The target is the SCP2 domain-containing protein from an Actinomycetes bacterium.

Target sequence: MKLNTERLKEIMNADPEFALSSRMWDARLRYRLGDDSFLIVIRNGIVTDIVPAPGLFHEFTADIWAPDEVWSEILAAVPAPLFQDLFPAQFHHGLRITGDLESFYCYYAAVRRTTDLMRQVNNEASRAA

Starting binder: HRFTIEEIEELLKRNGADFLIRIVRKIIEKYPEIQQNLGIMLYYMLKGGLNKEEIYEIVKSFL

This is the structural model for those sequences.
Amino acid sequence: MKLNTERLKEIMNADPEFALSSRMWDARLRYRLGDDSFLIVIRNGIVTDIVPAPGLFHEFTADIWAPDEVWSEILAAVPAPLFQDLFPAQFHHGLRITGDLESFYCYYAAVRRTTDLMRQVNNEASRAA
Amino acid sequence: HRFTIEEIEELLKRNGADFLIRIVRKIIEKYPEIQQNLGIMLYYMLKGGLNKEEIYEIVKSFL
């Protein structure tokens, strides 16, 4: 599943809620949307880069994988029950989270906001049609 | 680390989140296999200082 990662970086860095929730957080979040992937690089609440299709040498703090159909439900404008957030999708729909779980869950407010902003990006393209 | 139901309840109480105990019990009753993962998530979300209303919304999404 393709996502406009340039737009995602722009709106994440313009979002006060993301800035507040990611303050003091250094993270490298690898998102795998089926076969498509990107790495969000966060330094103290700022997205410094979103690396498309990260290779073997791109370290990550957390890796979030799901098949295309699961991401389509999560990123729908109004998600169905149990697709509203990564947690229910992890337990009910096969979304997998691996890596530094302490860092990930301690900053889950930023992770949850990132999902909201990904949803916004996914539905901006829809509205443009 | 292993989370018993009693340890999860005590974790919630000591963090001023005892209003979550009823819904957390319902989730564990319905999905007993997630008890350890739910305990770990609650522990780190509270440690990270997540807003308790946000924690409620996250937990509610399991139902």

All the structures and binding outcomes here come from computational prediction, not from measurement.

## Design 1: positions 31 and 58

We begin with two changes to the binder, Y31->F and I58->K, and the result is a poorer predicted binder than the starting sequence. In that sequence, our template for now, Y31 sits in a loop against the target's H92, while I58 in helix 4 rests on the target's Y108 and R112. The variant cannot be placed on the target with confidence. Lysine would bring a positive charge near R112, a plausible problem, but we cannot separate that from the loss of the tyrosine hydroxyl. We keep the template.

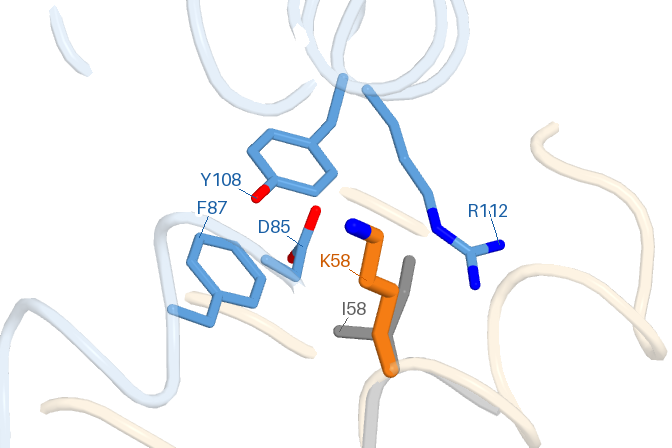
I58->K is overlaid on the template's pose near target D85, F87, Y108 and R112, with the old side chain in gray, the new one in orange and target residues in blue. Here and below, any dashes link polar atoms that lie close in one sampled model; the description keeps to bonds found in a majority of the models.

## Design 2: positions 48 and 54

With G48->A and E54->R, predicted affinity decreases. The binder's G48, in helix 3, only grazes the target's C106. E54, in helix 4, lies against the target's A109 and forms a salt bridge with R112. No reliable pose emerges for the variant. Arginine might turn that attraction into repulsion, or alanine's methyl group might crowd the interface. Neither change is kept.

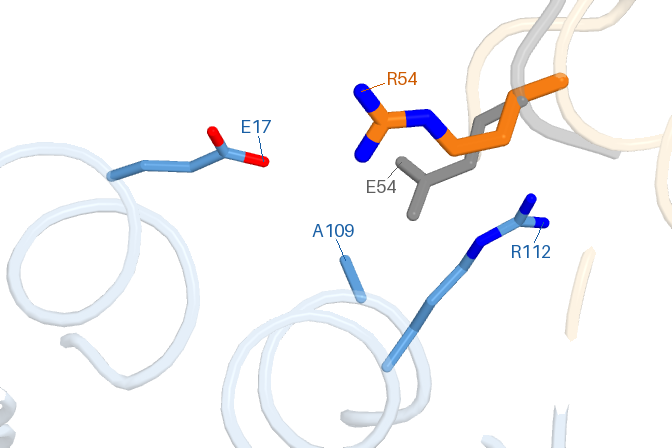
E54->R is shown with target E17, A109 and R112.

## Design 3: position 44

Y44->F is predicted to be tolerated, with little effect either way. This helix 3 residue packs against the target's E102 and Y105, and phenylalanine does the same. That suggests the ring does the work and the hydroxyl adds little. With nothing gained, the template retains tyrosine.

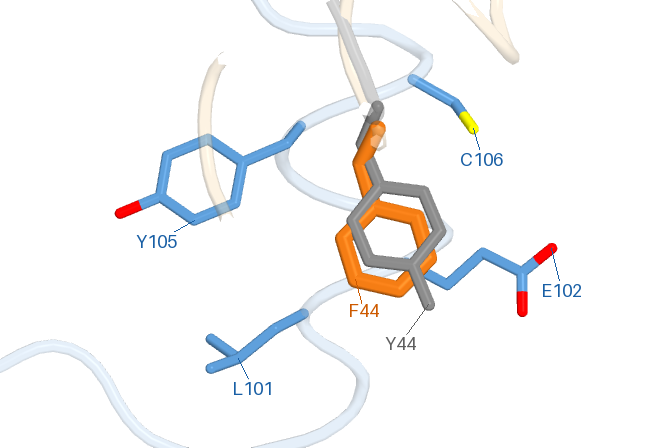
Y44->F is shown beside target L101, E102, Y105 and C106.

## Design 4: position 50

Next comes L50->F, which is predicted to diminish binding. From the loop between the binder's helices 3 and 4, leucine nestles against the target's C106, Y108 and A109. With phenylalanine, the binder's placement becomes uncertain. Both side chains are hydrophobic, so the difficulty may be shape: a broad, rigid ring need not fit where a branched chain does. Leucine stays.

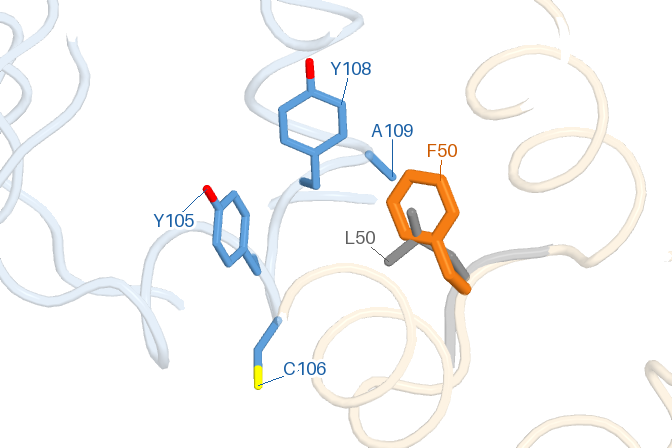
L50->F is superimposed on the template's pose, with target Y105, C106, Y108 and A109.

## Design 5: position 54

E54->W leaves predicted affinity about where it was. The binder gives up its salt bridge from this position to the target's R112, and tryptophan instead packs against Y108, A109 and R112. The new packing may roughly repay the lost charge pair, so that salt bridge appears replaceable. The template is unchanged.

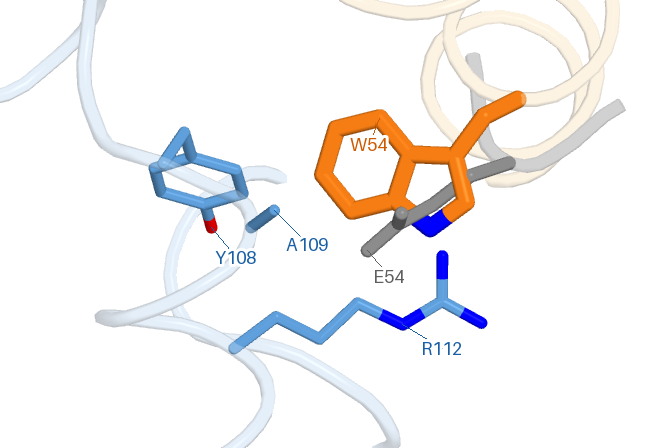
E54->W is shown against target Y108, A109 and R112.

## Design 6: positions 18 and 60

The pair D18->E and K60->R is predicted to be neutral. The binder's position 18 lies in helix 2 and position 60 in helix 4, and neither has lasting contact with the target, before or after. Both changes also preserve charge, so there is little reason for the interface to respond. We carry neither forward.

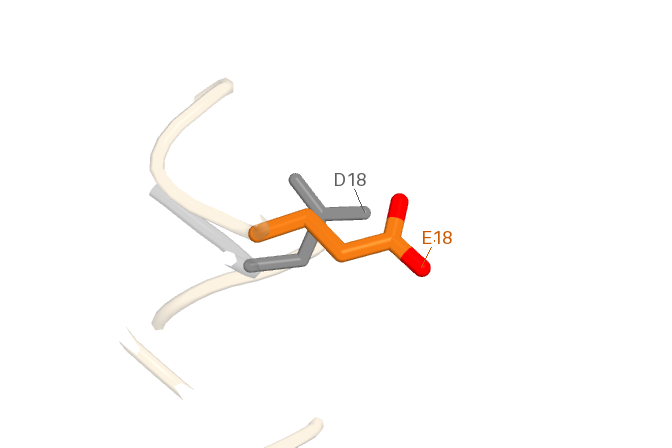
D18->E is shown, with no target residue near enough to draw.

## Design 7: position 54

Now take E54->F: predicted affinity increases sharply. In place of glutamate's contact with the target's A109 and its salt bridge to R112, phenylalanine packs against Y108, A109 and R112. An aromatic ring suits such a patch, since it can cover alanine's methyl group and lie against tyrosine and arginine side chains.

But notice that tryptophan reaches the same residues without a gain. The smaller ring may fit more comfortably, though the contacts alone do not explain the difference. This design becomes the template.

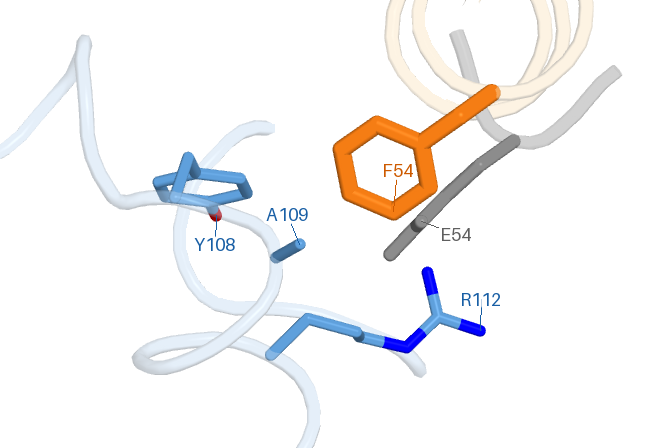
E54->F is shown with target Y108, A109 and R112.

## Design 8: position 63

L63->F gives a poorer predicted binder than the new template. Leucine, the binder's last residue, just brushes the target's L82, and phenylalanine makes no persistent contact at all. The larger side chain therefore buys no packing, although losing so faint a touch hardly explains the decline. We keep L63.

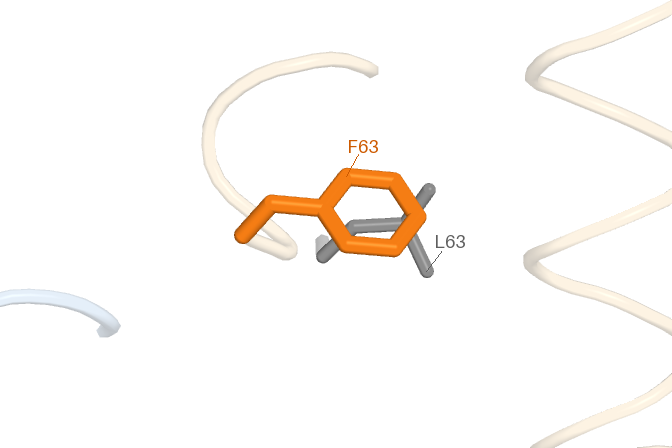
L63->F is shown, with no target residue within drawing range.

## Design 9: position 41

M41->W is predicted to be severely damaging. Methionine extends from the binder's helix 3 to the target's F87 and Y105. Tryptophan keeps those partners and also reaches Y108, so a longer set of neighbours clearly need not mean a better design. A flexible methionine can probably adapt to these aromatic rings in a way that bulky tryptophan cannot. The template keeps M41.

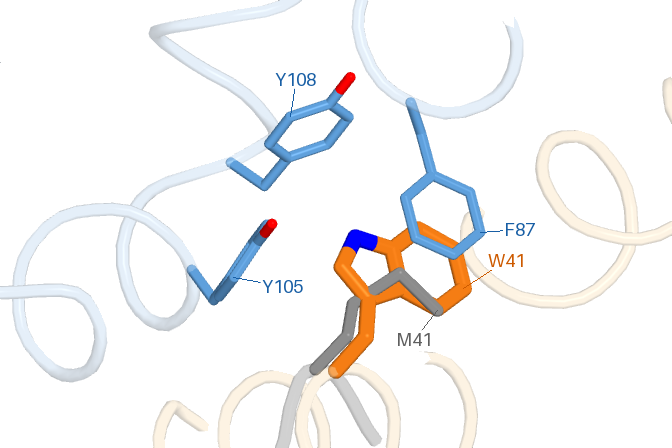
M41->W is shown among target F87, Y105 and Y108.

## Design 10: positions 45 and 50

When we combine M45->Q with L50->F, predicted affinity decreases steeply. In the current template, M45 in helix 3 lies against the target's Y105 and Y108, while L50 only skims Y105, C106, Y108 and A109. The variant has no dependable pose. Glutamine would put a polar amide into a largely hydrophobic contact, but L50->F is already unfavorable alone in design 4, so we cannot assign glutamine's share. Both changes are dropped.

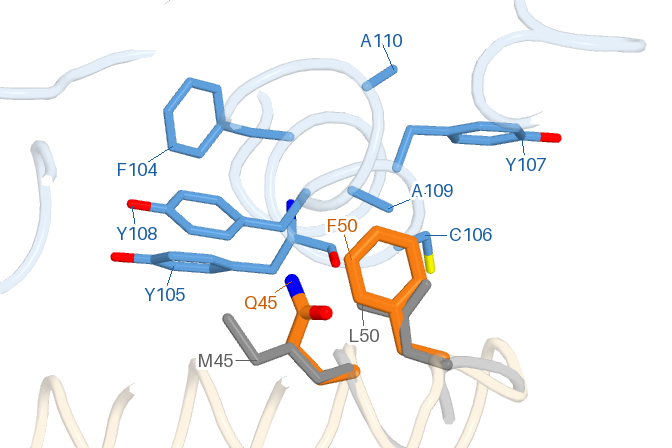
L50->F and M45->Q are laid onto the template's pose, alongside target residues F104 through A110.

## Design 11: positions 41 and 47

M41->Y together with K47->Y makes a far poorer predicted binder. In the template's helix 3, M41 packs against the target's F87 and Y105, and K47 forms a salt bridge with the target's E102. The prediction offers no convincing arrangement for the variant. A ring at 41 may be hard to accommodate, as with tryptophan, and tyrosine at 47 removes the charge that pairs with E102. Either could be responsible, and we keep neither.

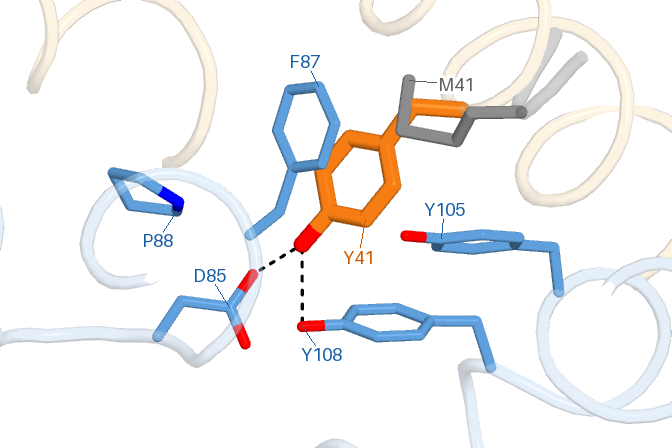
M41->Y is shown with target D85, F87, P88, Y105 and Y108.

## Design 12: positions 50 and 62

L50->Y and F62->I are predicted to diminish binding greatly. Where leucine touches only lightly, tyrosine hydrogen-bonds to the target's backbone at C106, Y108 and A109, and packs against C106, Y107 and A109. In helix 4, F62 rests on the target's F87, F91 and H92. Isoleucine keeps F87, F91 and a backbone hydrogen bond to H92, but no longer packs against that histidine. Elsewhere, the binder's E57 gains a salt bridge to the target's R112, and M45 loses contact with Y108.

So new polar contacts do not guarantee a gain. The cost may lie in fitting a ring at 50, in losing one at 62, or in both. The template stands.

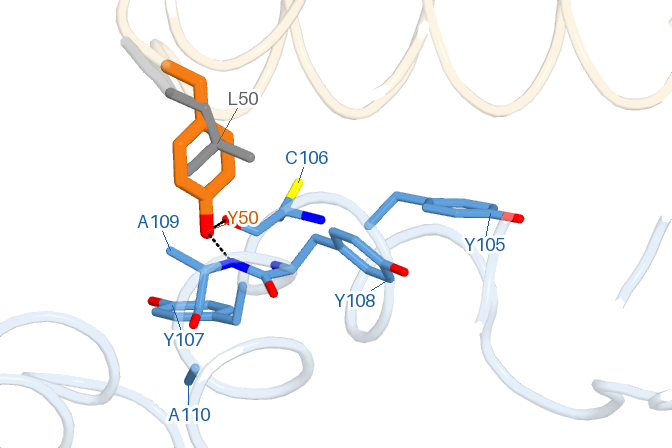
L50->Y is shown beside target residues Y105 through A110.

## Design 13: positions 45 and 50

M45->Y with L50->F is predicted to be highly damaging. The template's M45 leans on the target's Y105 and Y108, with L50 lightly touching the same stretch, whereas the variant's position on the target is unresolved. Two added rings may overcrowd this area, but the presence of L50->F again hides the effect of position 45. We discard the pair.

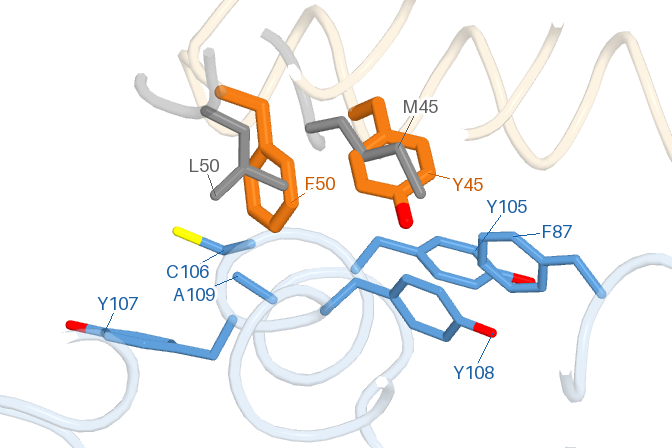
L50->F and M45->Y are shown with target F87 and Y105 through A109.

## Design 14: position 50

Here is L50->F alone, this time on the template carrying F54, and predicted affinity decreases markedly. Leucine's glancing contacts with the target's Y105, C106, Y108 and A109 give way to a complex that cannot be modelled reliably. Even a lightly touching residue, it seems, may have little room to grow. This change could by itself account for designs 10 and 13, so they say little about position 45. L50 remains.

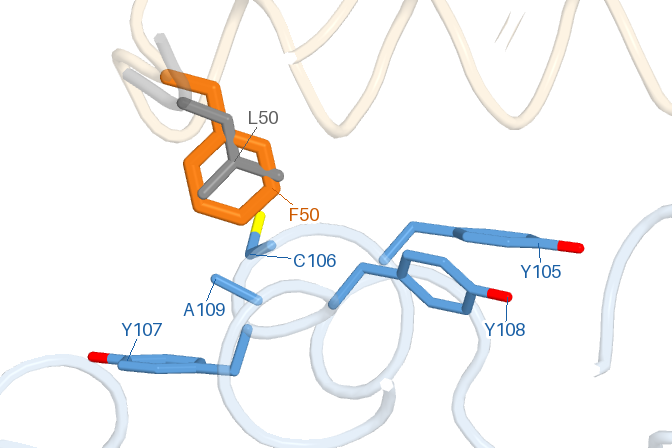
L50->F is shown next to target residues Y105 through A109.

## Design 15: positions 58 and 61

I58->V and S61->D, both in helix 4, are together predicted to be advantageous. Isoleucine packs against the target's F87 and Y108, while the smaller valine meets Y108 and R112. Serine rests on the target's P88, whereas aspartate contacts Q84 and forms a salt bridge with R112, despite lying near the like-charged D85. Meanwhile, the binder's N37 picks up the target's F87, F62 picks up L82, and M45 loses Y108.

The salt bridge may restore a charge partner that R112 lost with E54->F, and valine may let the helix settle differently. We cannot credit either change alone, and both enter the template.

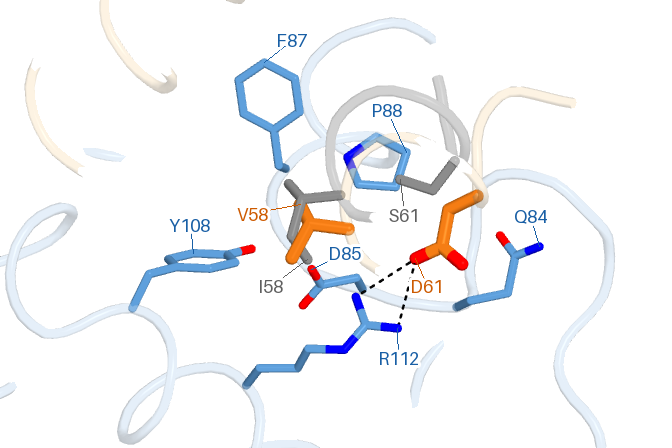
I58->V and S61->D are shown with target Q84, D85, F87, P88, Y108 and R112.

## Design 16: positions 28 and 57

With I28->V and E57->D, we get a poorer predicted binder. Position 28, in the binder's helix 2, has no sustained target contact in either form. At 57, in helix 4, glutamate and aspartate both make only marginal contact with the target's R112. The contacts do not explain the decline, though shorter side chains might weaken the binder's own fold. Neither change is adopted.

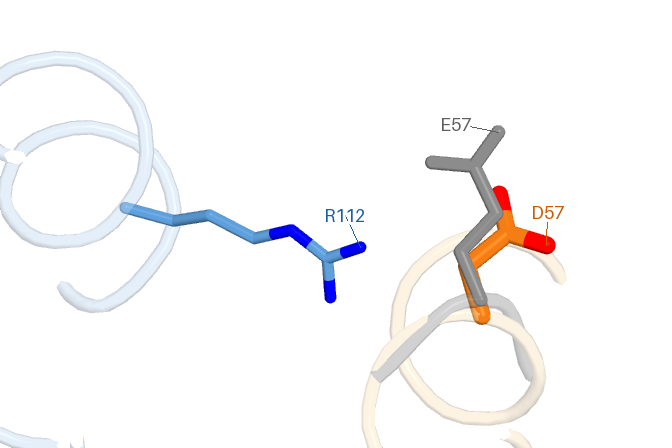
E57->D is shown near target R112.

## What the target wants

The best design overall is design 15, which carries E54->F, I58->V and S61->D. It is a far better predicted binder than the starting sequence, and its interface is modelled with confidence.

Final binder: HRFTIEEIEELLKRNGADFLIRIVRKIIEKYPEIQQNLGIMLYYMLKGGLNKEFIYEVVKDFL

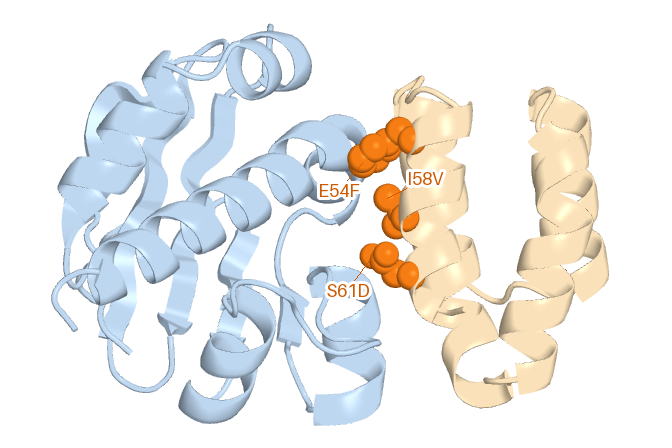
The whole final complex is shown with the target in pale blue, the binder in pale orange and the side chains that differ from the start as orange spheres.

The predictions favor well-fitted hydrophobic side chains from binder helices 3 and 4 over the target's F87, Y105 and Y108. On helix 3, they favor flexible methionine at 41 and accept either tyrosine or phenylalanine at 44. L38 on the target's F87, M45 on Y105 and the salt bridge from K47 to E102 complete much of this face, though none is tested alone.

On helix 4, the clearest preference is phenylalanine at 54, against the target's Y108, A109 and R112. Compact valine at 58 and acidic aspartate at 61 are favored as a pair around R112, while F62 covers the target's L82, F87 and P88.

The predictions argue against large rings at binder positions 41 and 50, and against phenylalanine at 63. Positive charges at 54 or 58, near the target's R112, are also suspect, although each appears only alongside another change. Above all, the predictions favor side chains that fit this surface over ones that simply touch more of it.